Side-chain substitutions in a nanobody against protein-L-isoaspartate O-methyltransferase

A histidine in a surface loop is the landmark of this site on protein-L-isoaspartate O-methyltransferase from Alphaproteobacteria. The binder is a nanobody of 118 residues. Every structure and change in binding described here is a computational prediction, not an experimental observation.

Target sequence: MSTFQKMKENMIQGQFLPGLVKDENLLNIFRKIDRETYLGNNFKHMAYSDIHIRVSNQRYFISPFSLAKILDKSEINSKDVVLLVGSGCGYESAIVSKMASTVMALEENINFFKQAETHLTNNQIDNVMNINGSFLRGCKKYSPYDIIIILGSLEKPSEDLLNQLSDNGKLLVCENYEDNLDESKLFMYTKIKKKILREYVCDLNMPKLTFNIKKQTTFNLES

Starting nanobody: QVQLVESGGGLVQPGGSLRLSCVDSRSISNTVSYNWYRQAPGKERELVAALIEYGIPFYADSVKGRFTISRDNAKNTVYLQMRDLKPEDTAVYYCNLITKGSYYSDPWGQGTQVTVSS

Here is the predicted structure of the unmutated complex.
Amino acid sequence: MSTFQKMKENMIQGQFLPGLVKDENLLNIFRKIDRETYLGNNFKHMAYSDIHIRVSNQRYFISPFSLAKILDKSEINSKDVVLLVGSGCGYESAIVSKMASTVMALEENINFFKQAETHLTNNQIDNVMNINGSFLRGCKKYSPYDIIIILGSLEKPSEDLLNQLSDNGKLLVCENYEDNLDESKLFMYTKIKKKILREYVCDLNMPKLTFNIKKQTTFNLES
Amino acid sequence: QVQLVESGGGLVQPGGSLRLSCVDSRSISNTVSYNWYRQAPGKERELVAALIEYGIPFYADSVKGRFTISRDNAKNTVYLQMRDLKPEDTAVYYCNLITKGSYYSDPWGQGTQVTVSS
């Protein structure tokens, strides 16, 4: 058993099962996708650790357990069209591609967007559409979505994202409050008869998903 | 405040051995990995070895089979045992630790110089 295969099994046994992520179909998807192939060489050793990996000054690669918990609560089925907001380098897209009919992967950062295209092509994943665009605006062109997943924390989801839900569609987001940036809670927003119902799901700490209000990346001038 | 002190570097001939030490001034219970990185002149810092959850060692391909990472919990010390050293191992070696809630393990130490030359 390779070192990465040992780490992956430790993730299942030490994080998922104790954290009550036990659905065998979901566990098998995580076993089949090699998370380390979505990380640079300096991060690969932490691929299966229960941490959020800071991959740039303003971006985290979310922990395996946080993703698994959100997906366990999402009730994605094989006919769903799923929007991922903050899809990063393509790992979460690869996981969800095995659960859903189609994945729309929205990423603001052009470098992460390009990396995701390469990673997904190299892994022969063909039901993900990568979209370079604003997190706040979603992607109306391909709406509505049965499931929207925000891959980070926000104060609240934007009205544009909620308006892009199909009837009976669900949006999952971790919400954090300004005075405690490291604590967040998972909420589910459900559209029922044009009304939005918001429900607390569980405590789940997620790094803030930061976004560029003016599609400019001037903050990278020093790196 | 976590302070990391690297030691054990020096000048060694090709084929020689060194053991680097990294002392953590406090035991951090939420540590997920202990890491050794190196940086040669004009190159980016690269991971050399790590000790991750459940005591699993991880090695870069360039050092696998020659380097061994270990920890002495009683001394709050992480070791890098380097054997069969080669000129390409010449670098400043840094240790750090990664804790839950942050990947950037501040602080980085000043490092310890390893020079492999005849």

Numbering runs sequentially along each chain, not by an antibody scheme. At the start, the histidine, target His45, hydrogen-bonds to binder Asn35 and lies against binder Leu47, Ala50 and Phe58. Each trial modifies the best design so far, called the reference, and is compared with it. All substitutions are in the binder.

Trial 1. On this prediction, Ala50Ser would make binding weaker. In CDR2, the methyl group of Ala50 rests against target His45. The serine variant has no reliable pose, so its contacts are unknown, but burying a hydroxyl without a hydrogen-bond partner could be costly. Alanine stays.

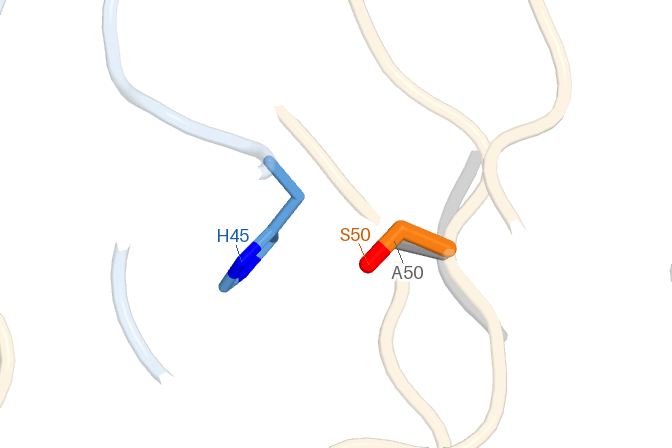
Ala50Ser beside target His45, with the old side chain in gray, the new one in orange and the target in blue. In every panel, a dashed line is a polar contact in that particular model; some don't hold up in repeat predictions, and the text doesn't count them.

Trial 2. The predicted binding outcome for Ile98Val, compared with the reference, is a gain. Ile98 in CDR3 contacts target Met46, and valine keeps that contact while adding target Ile51. Being one carbon smaller but still branched and nonpolar, it may settle more easily against this hydrophobic pair. Val98 is carried forward.

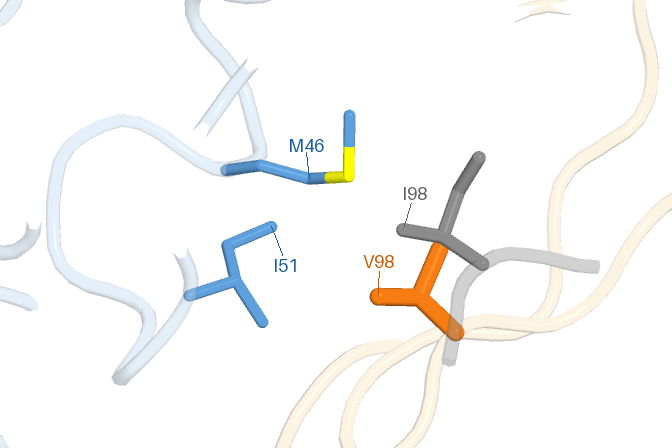
Ile98Val with target Met46 and Ile51.

Trial 3. Introducing Phe58Leu is expected to lower binding sharply. The phenylalanine in CDR2 lies against target Phe4, Met7 and His45. Leucine retains the histidine but trades the others for target Thr3, and binder Ile52 now also meets target His45. A broad aromatic ring probably spans the target's helix and loop better than leucine can. Phe58 stays.

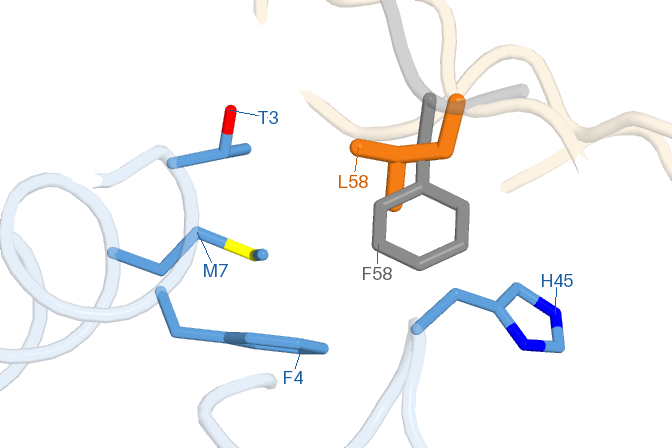
Phe58Leu with target Thr3, Phe4, Met7 and His45.

Trial 4. It seems that Thr99Ser, placed in the reference, matters little for predicted binding. Thr99 in CDR3 only grazes target Ile51, and serine makes no lasting contact, so the lost methyl group apparently contributes little. The reference is unchanged.

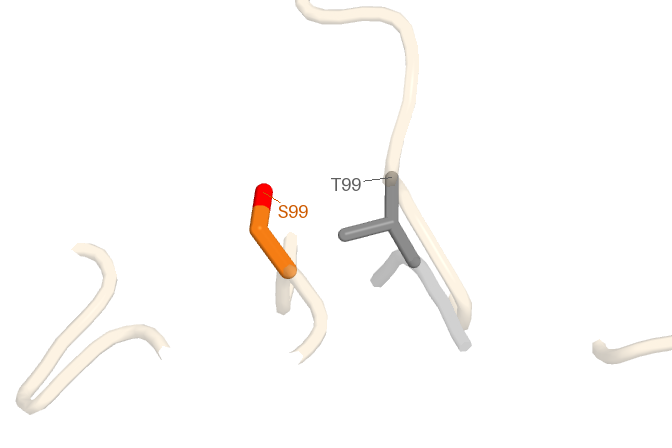
Thr99Ser, with no target residue near enough to be drawn.

Trial 5. On this prediction, Lys100Arg would leave binding about the same. Lys100 in CDR3 forms a salt bridge with target Asp50 in the starting design but hardly reaches it in the current reference. Arginine lies against the aspartate and restores the bridge, though the cost of stripping water from the charges may offset their attraction. Lysine stays.

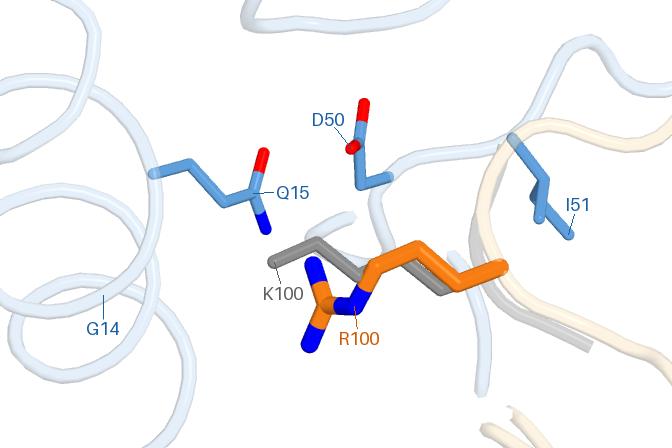
Lys100Arg with target Gly14, Gln15, Asp50 and Ile51.

Trial 6. The computed binding outcome for Tyr104Asn is a gain over the reference. Tyr104 in CDR3 contacts target Phe43 and Met46, and its backbone hydrogen-bonds to the backbones of target His52 and Arg54. Asparagine keeps none of this. Elsewhere, however, binder Ile52 gains contact with target His45, binder Lys100 regains its salt bridge to target Asp50, and binder Tyr103 forms a backbone hydrogen bond with target Tyr60. Removing the large ring may let the nanobody seat itself better overall. Asn104 is carried forward.

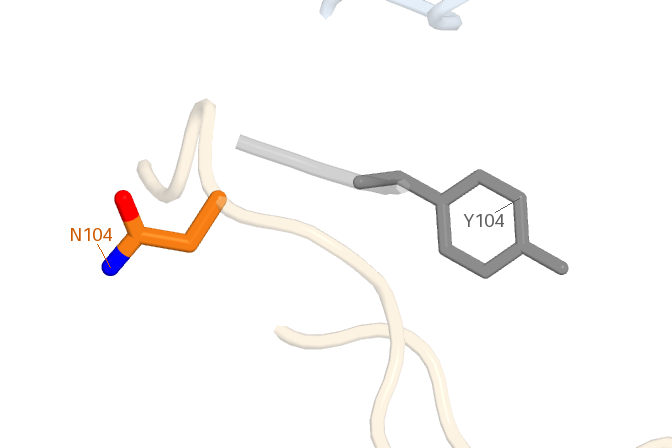
Tyr104Asn, with the old binder laid onto the new pose and no target residue near enough to be drawn.

Trial 7. Introducing Ser33Glu + Val98Trp + Lys100Trp is predicted to lower binding greatly. In the reference, Ser33 of CDR1 and Val98 both touch target Met46, while Lys100 pairs with target Asp50. The variant cannot be placed with confidence. Crowding around the methionine, loss of the salt bridge and a new negative charge are all plausible causes, and this trial cannot separate them. None of the substitutions is kept.

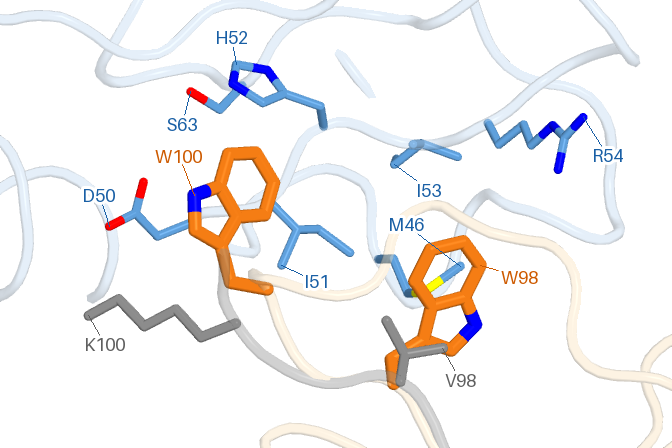
Lys100Trp and Val98Trp, with the variant laid onto the earlier pose beside target Met46, Asp50, Ile51 and His52.

Trial 8. It seems that Ile52Thr + Ile56Val + Pro57His, placed in CDR2 of the reference, is unfavorable to predicted binding. Ile52 rests on target Met7 and His45, which threonine only brushes. Val56 lies against target Thr3 and Met7, whereas isoleucine skimmed target Thr3 and Asn10. His57 loses proline's faint contact with target Thr3, and the hydrogen bond from binder Tyr103 to target Tyr60 disappears. Poorer nonpolar packing at binder position 52 may contribute, but its effect is not isolated. The reference stands.

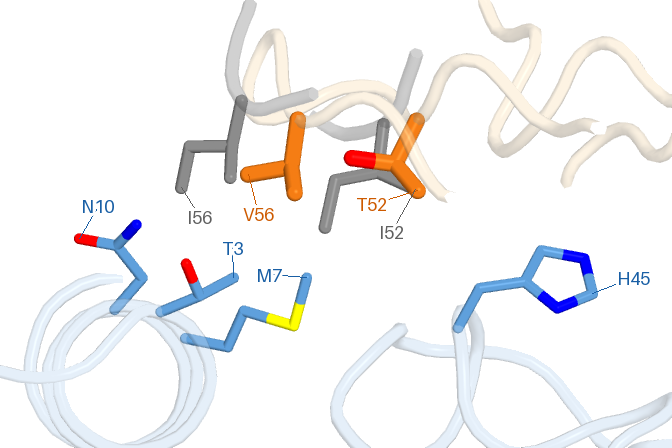
Ile52Thr and Ile56Val with target Thr3, Met7, Asn10 and His45.

Trial 9. On this prediction, Phe58Tyr would make little difference to binding. Tyrosine keeps the contacts with target Phe4 and His45, although it loses target Met7. Set beside the leucine result, this suggests that the aromatic ring is what matters and that a hydroxyl is tolerated. The reference retains phenylalanine.

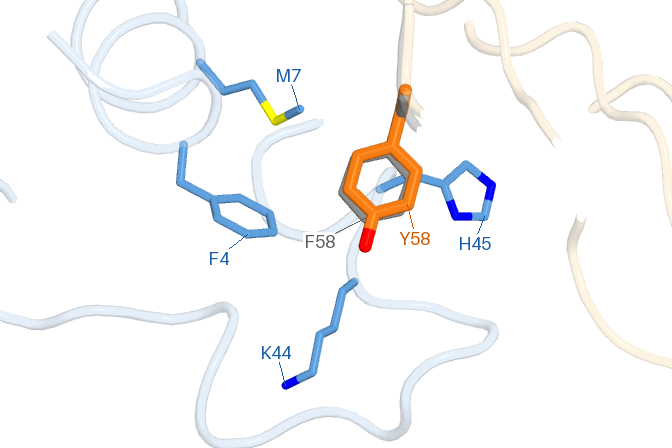
Phe58Tyr with target Phe4, Met7, Lys44 and His45.

Trial 10. The modelled binding outcome for Ser105Gln, relative to the reference, is essentially neutral. Ser105 in CDR3 has only a glancing contact with target Arg54, and the longer glutamine finds no steady partner, as might be expected at the rim of an interface. Serine stays.

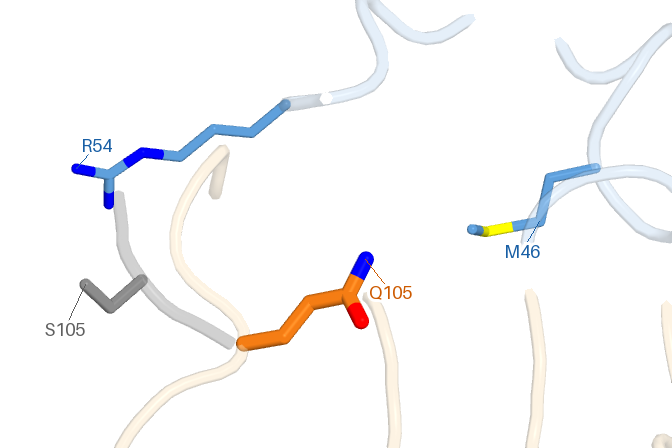
Ser105Gln with target Met46 and Arg54.

Trial 11. Introducing Asn30Gly + Tyr54Gly + Phe58Tyr is expected to lower binding. Position 30 in CDR1 has no stable contact before or after, but Gly54 in CDR2 gives up the packing of tyrosine against target Asn10. Tyr58 again loses target Met7, and binder Tyr103 loses its hydrogen bond to target Tyr60. Since Phe58Tyr alone is neutral, the glycines are the likelier cause, through lost packing or added loop flexibility. Nothing is carried forward.

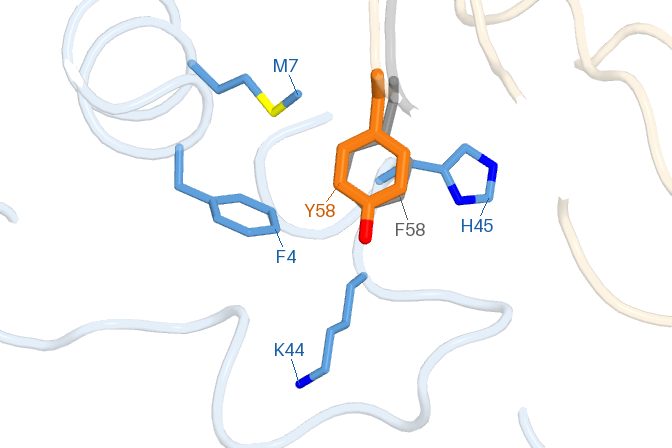
Phe58Tyr in the combined variant, with target Phe4, Met7, Lys44 and His45.

Trial 12. It seems that Ala50Ile + Tyr103Trp + Ser105Thr, placed in the reference, is strongly unfavorable to predicted binding. Beforehand, Ala50 sits against target His45 and Ser105 grazes target Arg54. Tyr103 contacts target His52, Tyr60, Asp182 and Pro207, in addition to making its backbone hydrogen bond. The variant yields no dependable pose. Isoleucine may crowd target His45, or tryptophan may not fit where tyrosine did, but no single substitution can be blamed. The reference is unchanged.

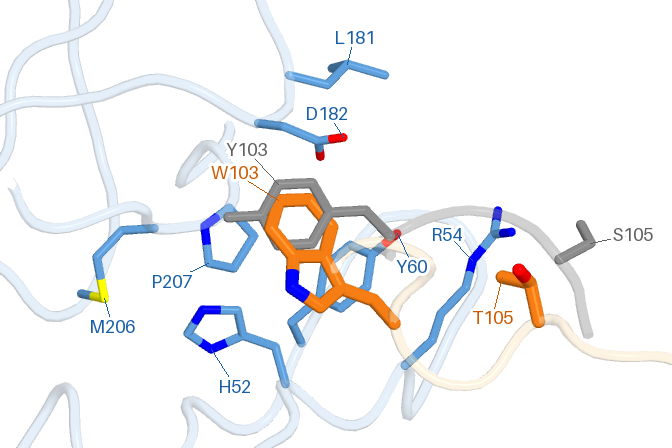
Tyr103Trp and Ser105Thr, with the variant laid onto the earlier pose beside target His52, Arg54, Tyr60, Asp182 and Pro207.

Trial 13. On this prediction, Thr99Met would leave binding much as it is. Methionine loses the marginal contact with target Ile51 and gains no other, despite its length. With both a smaller and a larger replacement neutral, this side chain appears to play little part in recognition. Threonine stays.

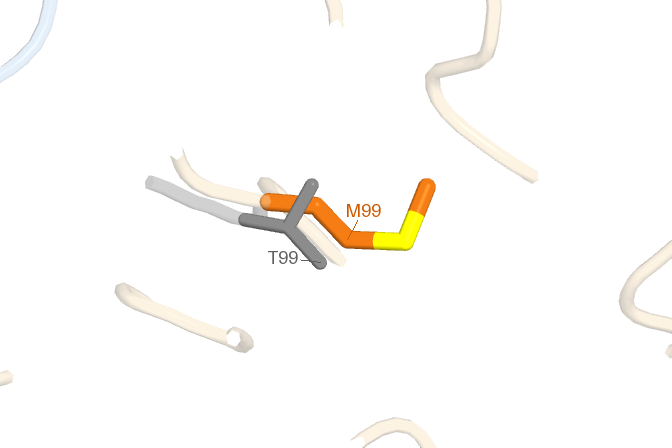
Thr99Met, with no target residue close enough to be shown.

Trial 14. The predicted binding outcome for Ile52Val + Phe58Tyr + Asn104Gly is a gain over the reference. Val52 keeps target His45 but releases target Met7, which binder Ile56 now contacts. Tyr58 here preserves the packing of phenylalanine against target Phe4, Met7 and His45, while Gly104, like asparagine, has no steady contact. CDR2 may repack more comfortably, or glycine may relax the CDR3 backbone, but the contacts do not settle the cause. The substitutions are carried forward together.

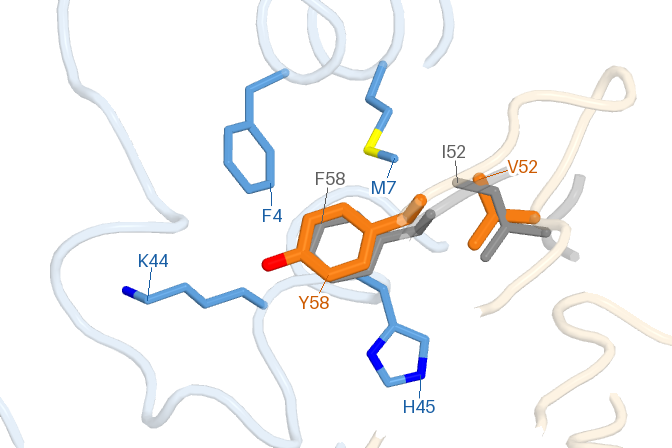
Phe58Tyr and Ile52Val with target Phe4, Met7, Lys44 and His45.

Trial 15. Introducing Ala50Leu is predicted to lower binding severely. Alanine fits against target His45, whereas the leucine variant has no trustworthy pose. Both residues are nonpolar, so size is the likely problem. Together with the serine result, this suggests a space that accepts neither bulk nor polarity. Alanine stays.

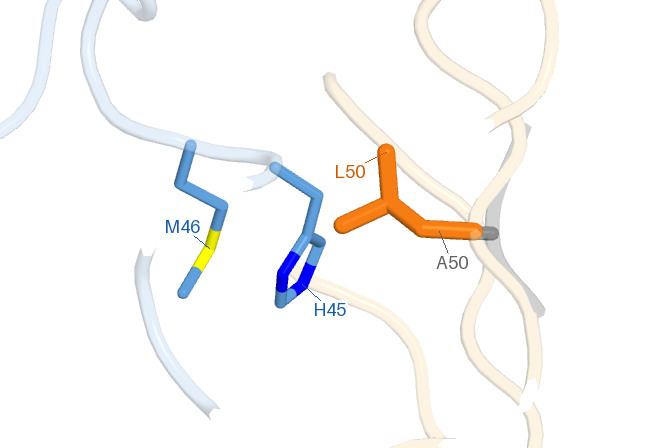
Ala50Leu, with the variant laid onto the earlier pose beside target His45 and Met46.

The best design overall comes from trial 14 and differs from the start by Ile52Val + Phe58Tyr + Ile98Val + Tyr104Gly. Its predicted binding is far better than that of the starting nanobody, and its interface is modelled with moderate confidence.

Final nanobody: QVQLVESGGGLVQPGGSLRLSCVDSRSISNTVSYNWYRQAPGKERELVAALVEYGIPYYADSVKGRFTISRDNAKNTVYLQMRDLKPEDTAVYYCNLVTKGSYGSDPWGQGTQVTVSS

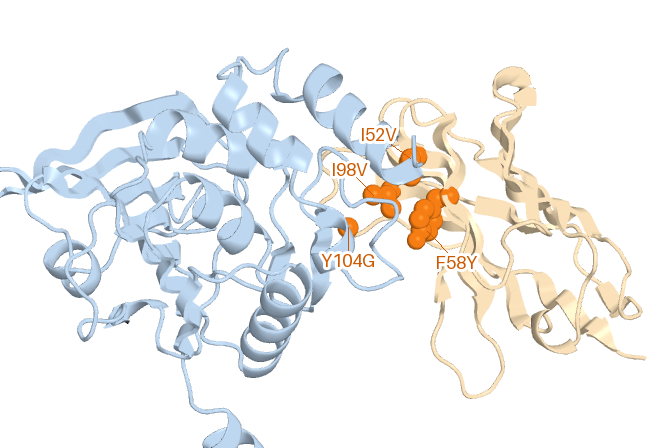
The final complex, with the target in pale blue, the binder in pale orange and the side chains that differ from the start as orange spheres.

The predictions favor a binder that fits closely around target His45. On the binder, this means a hydrogen bond from Asn35, packing from Leu47, alanine at 50, a branched nonpolar residue at 52 and an aromatic ring at 58 that also reaches target Phe4. Binder Ile56 and Tyr54 cover the target helix at Lys6, Met7 and Asn10. Framework residues Tyr37, Arg45 and Leu47 hold target Asn42, although no trial tests them.

In CDR3, the favored design has a compact valine at 98 against target Met46, a positive charge at 100 opposite target Asp50, and tyrosine at 103 against target His52, Tyr60 and Pro207. Binder position 104 does better with a small residue than with tyrosine, even at the cost of direct contacts, while 99 and 105 are indifferent to the single substitutions tried. The predictions argue against serine or bulk at binder position 50 and against losing the ring at 58. Less certainly, because the evidence comes from combined substitutions, they also disfavor threonine at 52, glycine at 54 and tryptophan at the CDR3 contact positions.